# Nanobody design against a Pseudomonadota regulator of autolytic activity

The target was the regulator of autolytic activity from Pseudomonadota.

Target sequence, possibly one domain of the protein: MHKLTNSFPYLLNRVGVRMGELFSRRIEPYGVTLPMYRVMAALSEVPGQRLGDLCVMTTVELSTLSRLIGTMEKMNLVSRSRLEGNARTVAIHLTNEGATLLESLMPIAKHYEDVATSQLSRSAIEALKKTLTDIYNVLDIIEDELPEPTAREKPGKTSRRK

Starting nanobody, numbered sequentially like the target: QVQLQESGGGLVQAGGSLRLSCAASGTGSILIRMGWYRQAPGKEREFVATIYFVRITEYADSVKGRFTISRDNAKNTVYLQMNSLKPEDTAVYYCAVATPENPDTPYWGQGTQVTVSS

Folding the sequences together gives this model.
Amino acid sequence: MHKLTNSFPYLLNRVGVRMGELFSRRIEPYGVTLPMYRVMAALSEVPGQRLGDLCVMTTVELSTLSRLIGTMEKMNLVSRSRLEGNARTVAIHLTNEGATLLESLMPIAKHYEDVATSQLSRSAIEALKKTLTDIYNVLDIIEDELPEPTAREKPGKTSRRK
Amino acid sequence: QVQLQESGGGLVQAGGSLRLSCAASGTGSILIRMGWYRQAPGKEREFVATIYFVRITEYADSVKGRFTISRDNAKNTVYLQMNSLKPEDTAVYYCAVATPENPDTPYWGQGTQVTVSS
Repeated sequence: MHKLTNSFPYLLNRVGVRMGELFSRRIEPYGVTLPMYRVMAALSEVPGQRLGDLCVMTTVELSTLSRLIGTMEKMNLVSRSRLEGNARTVAIHLTNEGATLLESLMPIAKHYEDVATSQLSRSAIEALKKTLTDIYNVLDIIEDELPEPTAREKPGKTSRRK
Repeated sequence: QVQLQESGGGLVQAGGSLRLSCAASGTGSILIRMGWYRQAPGKEREFVATIYFVRITEYADSVKGRFTISRDNAKNTVYLQMNSLKPEDTAVYYCAVATPENPDTPYWGQGTQVTVSS
């Protein structure tokens, strides 16, 4: 019998939500939210991303992400620029102040991850991360089984597979 | 071992303006919040304004619309532009800064006197 409390969606969501909630509370004194942290971390990993690429990497809906980038730009955490030779393409960059802030926040995120995995060996942690990545990638099989999306389908669902 | 250098206080007539500055040094950490408190004779220290590293601002109701807080993150300096000053604004103004290591316990400046005459 498939039980809710022993299903992957249930277990993964509970871990993700609880870690995010605890981290959000810890970083509140900095004046930033969890989605803002994730945008800064994503831009540190892959600089100069387009909005659509950020949607995929951060799993934030496009309209929400667009408003968030506007707020973060007013905070001087990110900037928008048009790429030379491509005036229609807008790239989003981490500012120097955003990078400085991220340097203060990222060790906190690392510490929370270390605590969360403290019962696991290093090899078990690495195997778990690989397994989760493999599970994520294999979900394209389910996507391929679904009907074609309507004209209103939000970007960043399957086209960001790689 | 955060060190704070306040300046810009003085005597001004009602309706006038002053600009306070507070430069912080002695820390390698970002200053997550910088702000101003004030204490009039015989009264308790009260909140005036604060500004986050990310430029979110908060003001006491008594100064909204008249005071503007800003910061220069490259210089670790906070400013308080005080316009339309009233005799009730007379106080010693203290700079306060918070670090990531002590987010709820600020470091305090020595204070600078602001006197607004009628």

All structures here were computed, and every statement about binding is a prediction drawn from a modelled interface rather than a measurement.

## The CDR2 loop and the target's E97

Step 1 combined L31I and R55G, and the result was a large predicted loss. The binder's L31 had made no steady contact, whereas its R55 had formed a salt bridge with the target's E97. The variant could not be placed reliably on the target. Glycine removed that charge pair and may have loosened CDR2, although L31I could also have contributed.

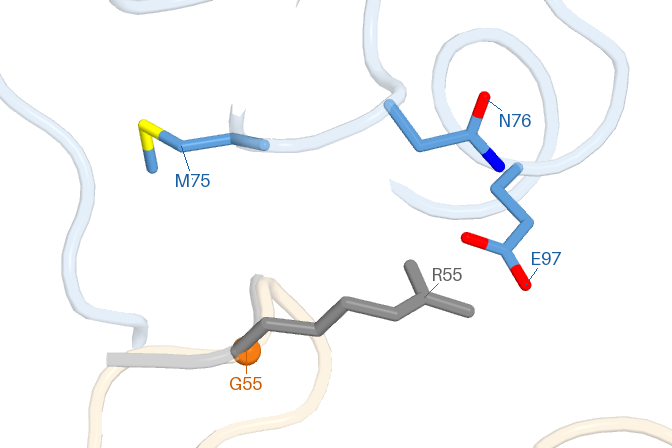
R55G near the target's M75, N76 and E97, with the old side chain in gray, the new one in orange and target residues in blue. The close-ups each come from a single predicted structure, whose polar contacts are dashed; a bond that most other predictions lack is treated as absent in the text.

Step 2, F53Y, was predicted to be neutral and was not kept. The binder's F53 had rested against the target's E97, T100 and L101. Tyrosine retained the E97 and L101 contacts and added a hydrogen bond to the E97 backbone, but lost T100, which may have been an even trade.

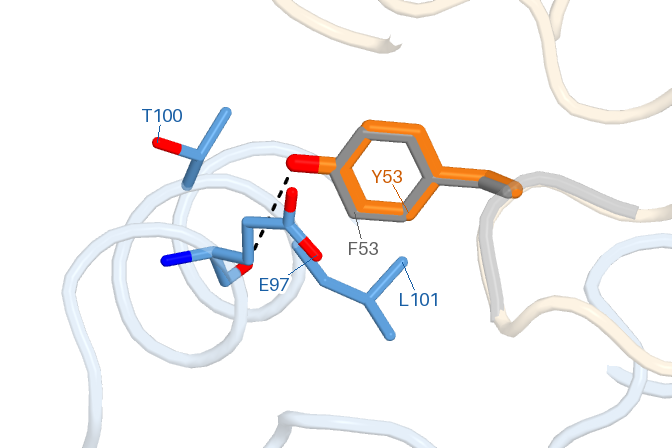
F53Y beside the target's E97, T100 and L101.

Step 3 made the swaps F53G, R55T and P100I, which together were predicted to be very harmful. They removed the binder's ring at 53, its salt bridge to E97 and the CDR3 proline that had touched the target's Y30. No convincing complex emerged, and the damage could not be assigned to one swap.

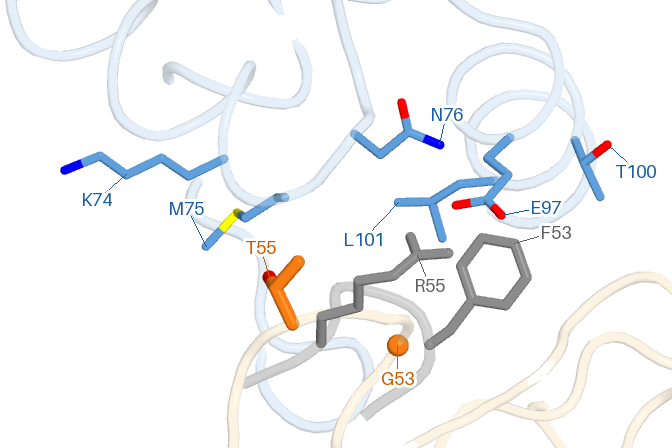
R55T and F53G laid onto the earlier design's pose, near the target's M75, E97, T100 and L101.

## The target's R26, P29 and G31, and the patch around M75

With D104W in step 4, the modelled interface improved, and this variant became the best design so far. The binder's D104, in CDR3, had had no steady partner, while tryptophan lay against the target's R26 and P29. A broad indole ring suits both a proline ring and the long side chain of arginine, so the added packing probably explained the gain. The binder's I30 also picked up a contact with the target's L101.

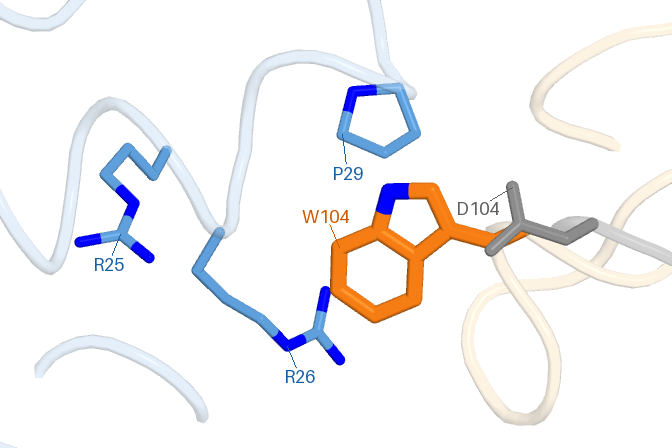
D104W beside the target's R25, R26 and P29.

Step 5 added V54A and I56Q and was expected to give a stronger binder, so both swaps were carried forward. The binder's V54 had touched the target's G31, M75 and L77, and alanine kept the latter two. At binder position 56, isoleucine had only leaned on G31, whereas glutamine hydrogen-bonded to its backbone and reached M75. Glycine leaves its backbone accessible, which suits an amide partner, though neither swap was tried alone. Elsewhere, the binder's F53 gained contact with T100 and its I30 lost L101.

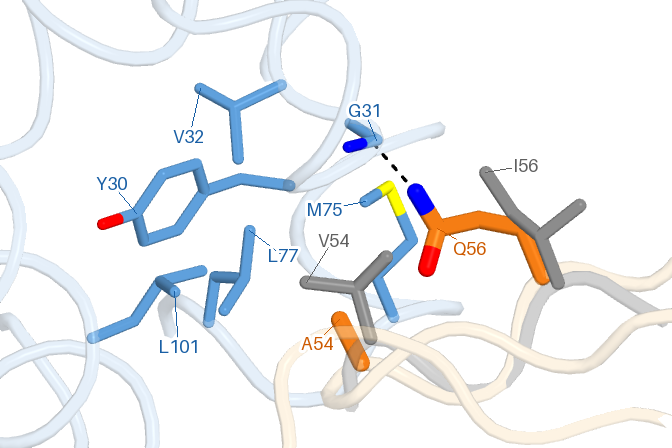
V54A and I56Q among the target's Y30, G31, M75 and L77.

## The helix carrying E97, T100, L101 and S104

Step 6 brought in F53L, R55E and P100A, a set predicted to be strongly deleterious. The model found no dependable binding arrangement. The binder's P100 had only grazed the target, so suspicion fell more on CDR2. There, leucine offered less surface than F53 had spread over the target's E97, T100 and L101, and glutamate put a negative charge where arginine had paired with E97.

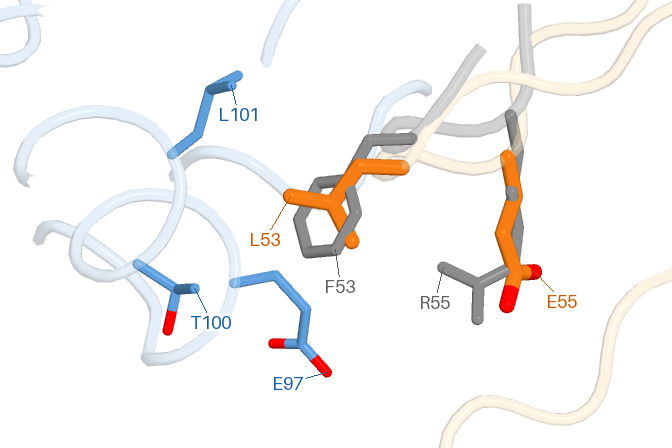
F53L and R55E near the target's E97, T100 and L101.

G28T, in step 7, was predicted to be harmless but no help, and the best design so far was unchanged. Neither residue at this CDR1 position held a steady contact with the target. The binder's I30 regained the target's L101, with no evident benefit.

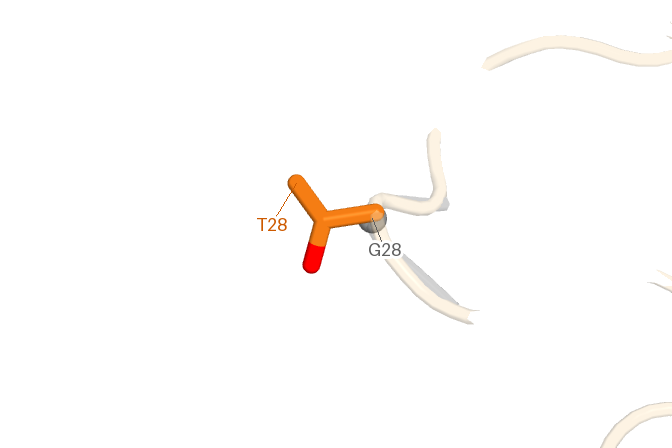
G28T, with no target residue close enough to be drawn.

Step 8 introduced R55Y, E58K and A98Y for a predicted gain, and all three entered the best design so far. In place of the arginine's salt bridge, the binder's Y55 both hydrogen-bonded to the target's E97 and packed against it. That suggested E97 could be served without a positive charge. Binder positions 58 and 98 made no steady contact before or after, but indirect effects from them could not be excluded. The gain came despite the loss of a hydrogen bond from the binder's R33 to the target's P29 backbone.

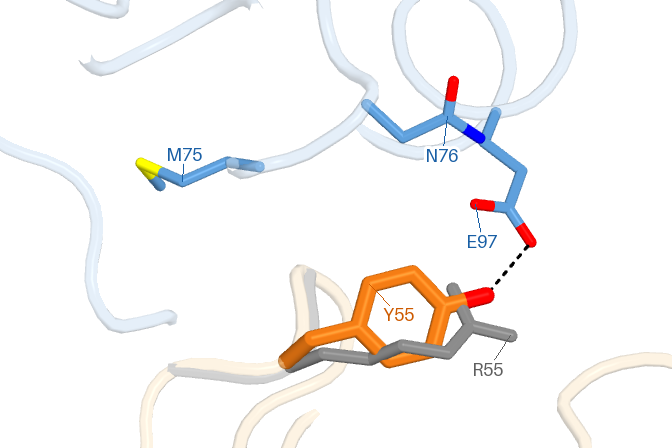
R55Y near the target's M75, N76 and E97.

## The surface from P29 to G31 and its neighbours

In step 9, with Y52I, F53D and Y55F, the modelled interface deteriorated sharply. The binder's Y52 had covered the target's P29, Y30 and G31, and isoleucine offered no ring to replace it. Aspartate at 53 brought a negative charge toward the target's E97 and nonpolar L101, while phenylalanine at 55 lacked the hydroxyl for bonding to E97. Any of these might have explained why no trustworthy complex formed.

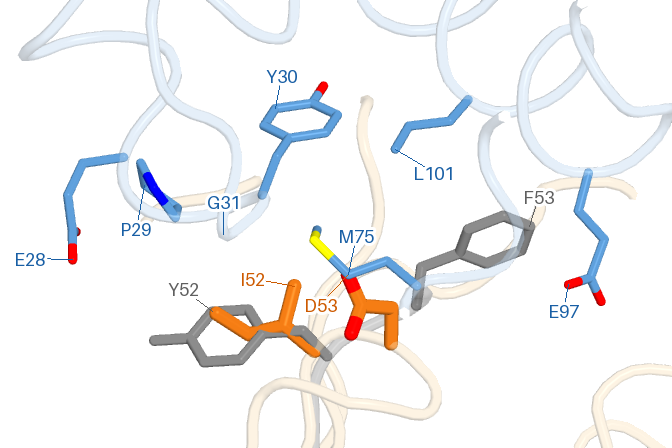
Y52I and F53D laid onto the earlier design's pose, near the target's P29, Y30, G31, E97 and L101.

Step 10 tried I30P, Y52D and Y55F and was expected to yield a far weaker binder. Again the nanobody found no settled position. Its I30 had sat against the target's L101 and S104, and proline may have reshaped that part of CDR1. Aspartate was also an unlikely substitute for a ring lying across P29 and Y30. Y55F had now appeared in two poor variants, but never by itself.

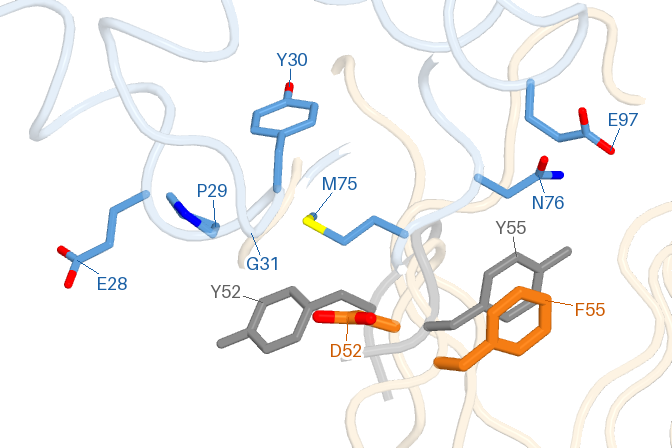
Y52D and Y55F near the target's P29, Y30, G31, M75 and E97.

The single swap A54W in step 11 was predicted to be severely harmful. The binder's alanine had nestled against the target's M75 and L77, and with tryptophan there was no credible docked structure. Since valine and alanine had both been accommodated, the simplest inference was that the site had too little room for an indole.

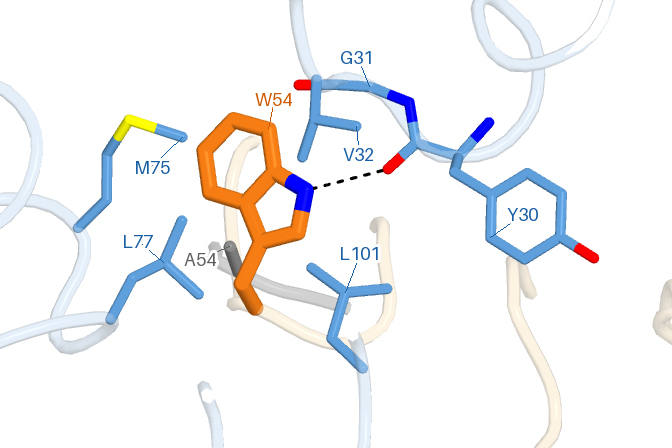
A54W among the target's Y30, G31, M75, L77 and L101.

Step 12 combined Y52M, Q56L and P103M for a large predicted loss. The binder's M52 still touched the target's P29 and G31 but no longer Y30. Its L56 contacted G31 and M75 without the backbone hydrogen bond that glutamine had made. Its M103 reached R26 and Y30 as well as the P29 that proline had touched, but W104 lost R26 and I32 lost P29, while I30 picked up Y30. The new contacts apparently did not make up for those given away.

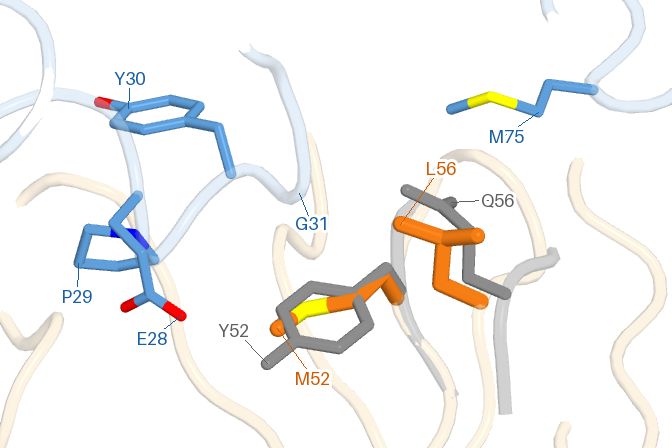
Y52M and Q56L near the target's P29, Y30, G31 and M75.

## CDR1 and the target's Y30, L101 and S104

Step 13, I30Q alone, was expected to produce a much weaker binder. The binder's isoleucine had packed against the target's L101 and S104, and glutamine replaced this with a hydrogen bond to S104. The disturbance spread to CDR2, where F53 lost L101 and Y55 lost both its bond to E97 and its packing there. A nonpolar side chain at 30 seemed to help seat the binder along this helix in a way that one polar bond could not.

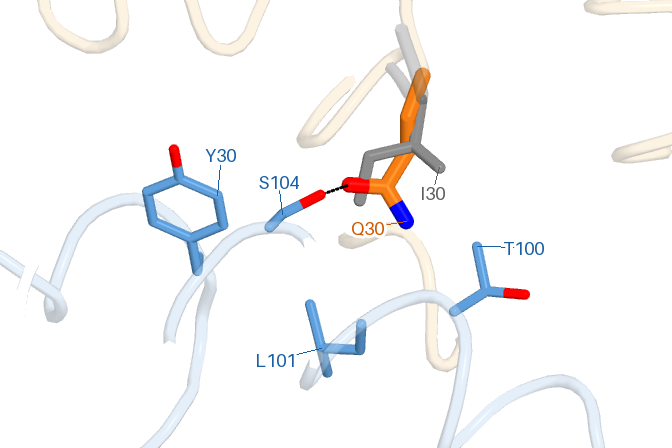
I30Q beside the target's Y30, T100, L101 and S104.

Step 14 made I32L, R33M and Y52F, and the combination was predicted to be deleterious. The binder's L32 kept isoleucine's contacts with the target's P29 and Y30, and M33 settled onto P29, which arginine had only brushed. F52 held P29 and G31 but lost Y30, as methionine had in step 12. The binder's I30 again picked up Y30, and F53 lost T100. These small shifts did not single out a cause.

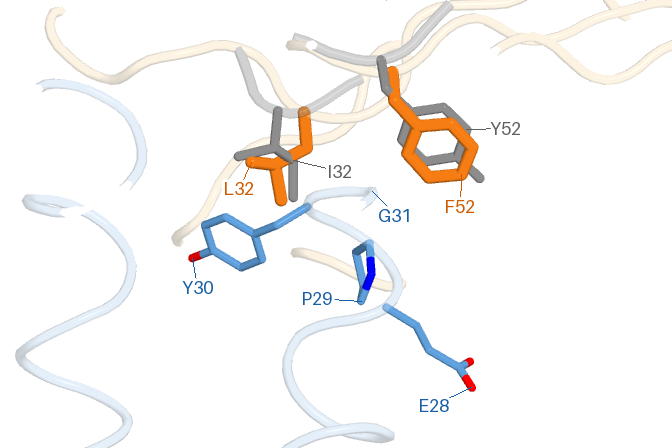
Y52F and I32L near the target's E28, P29, Y30 and G31.

With I30R in step 15, the modelled interface deteriorated badly. Where the binder's isoleucine had met the target's L101 and S104, a long, charged side chain left no reliable complex. Together with I30Q, this suggested a site poorly suited to polar residues.

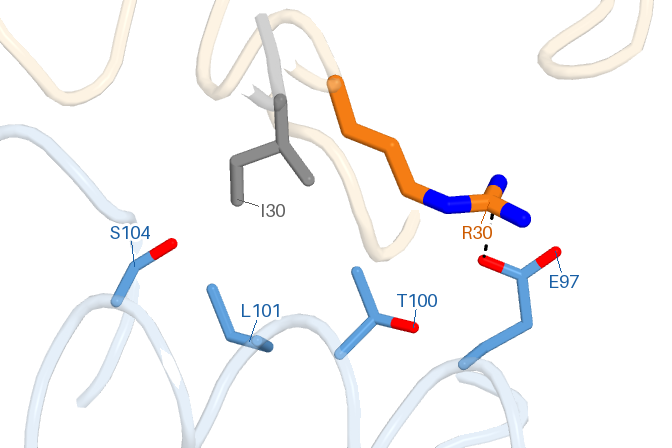
I30R near the target's E97, T100, L101 and S104.

## The whole interface

The best design overall came from step 8 and carried V54A, R55Y, I56Q, E58K, A98Y and D104W. It was predicted to be a far stronger binder than the start, with a confidently modelled interface.

Its sequence was: QVQLQESGGGLVQAGGSLRLSCAASGTGSILIRMGWYRQAPGKEREFVATIYFAYQTKYADSVKGRFTISRDNAKNTVYLQMNSLKPEDTAVYYCAVYTPENPWTPYWGQGTQVTVSS

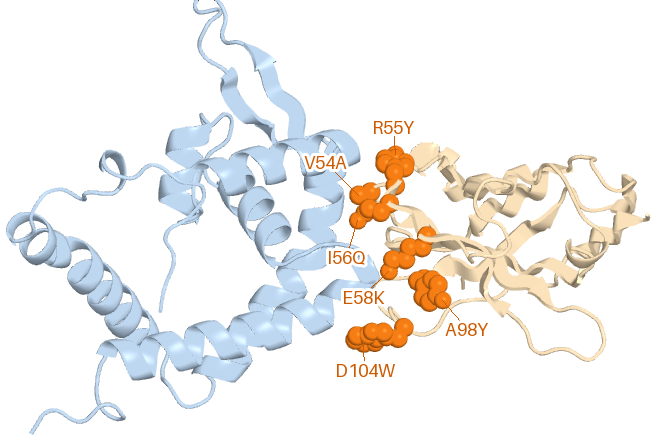
The whole final complex, with the target in pale blue, the binder in pale orange and the side chains that differ from the start as orange spheres.

Along the target's helix from E97 to S104, the predictions favored nonpolar packing combined with hydrogen bonds to E97. That meant isoleucine at binder position 30 against L101 and S104, an aromatic ring at 53, and a partner for E97 at 55, where the best design had tyrosine. The binder's framework residue N73 supplied another hydrogen bond to E97.

Around the target's P29 and Y30, the favored design packed I32, Y52 and P103, with tryptophan at binder position 104 spanning R26 and P29. That tryptophan was the only swap to give a predicted gain on its own. The target's M75 and L77 appeared to suit a small residue at binder position 54, while the G31 backbone accepted a hydrogen bond from glutamine at 56.

The predictions argued most directly against tryptophan at binder position 54 and against glutamine or arginine at 30. They also disfavored replacing Y52, giving up the ring at 53, or putting glycine, threonine, glutamate or phenylalanine at 55, although those warnings came only from combined swaps.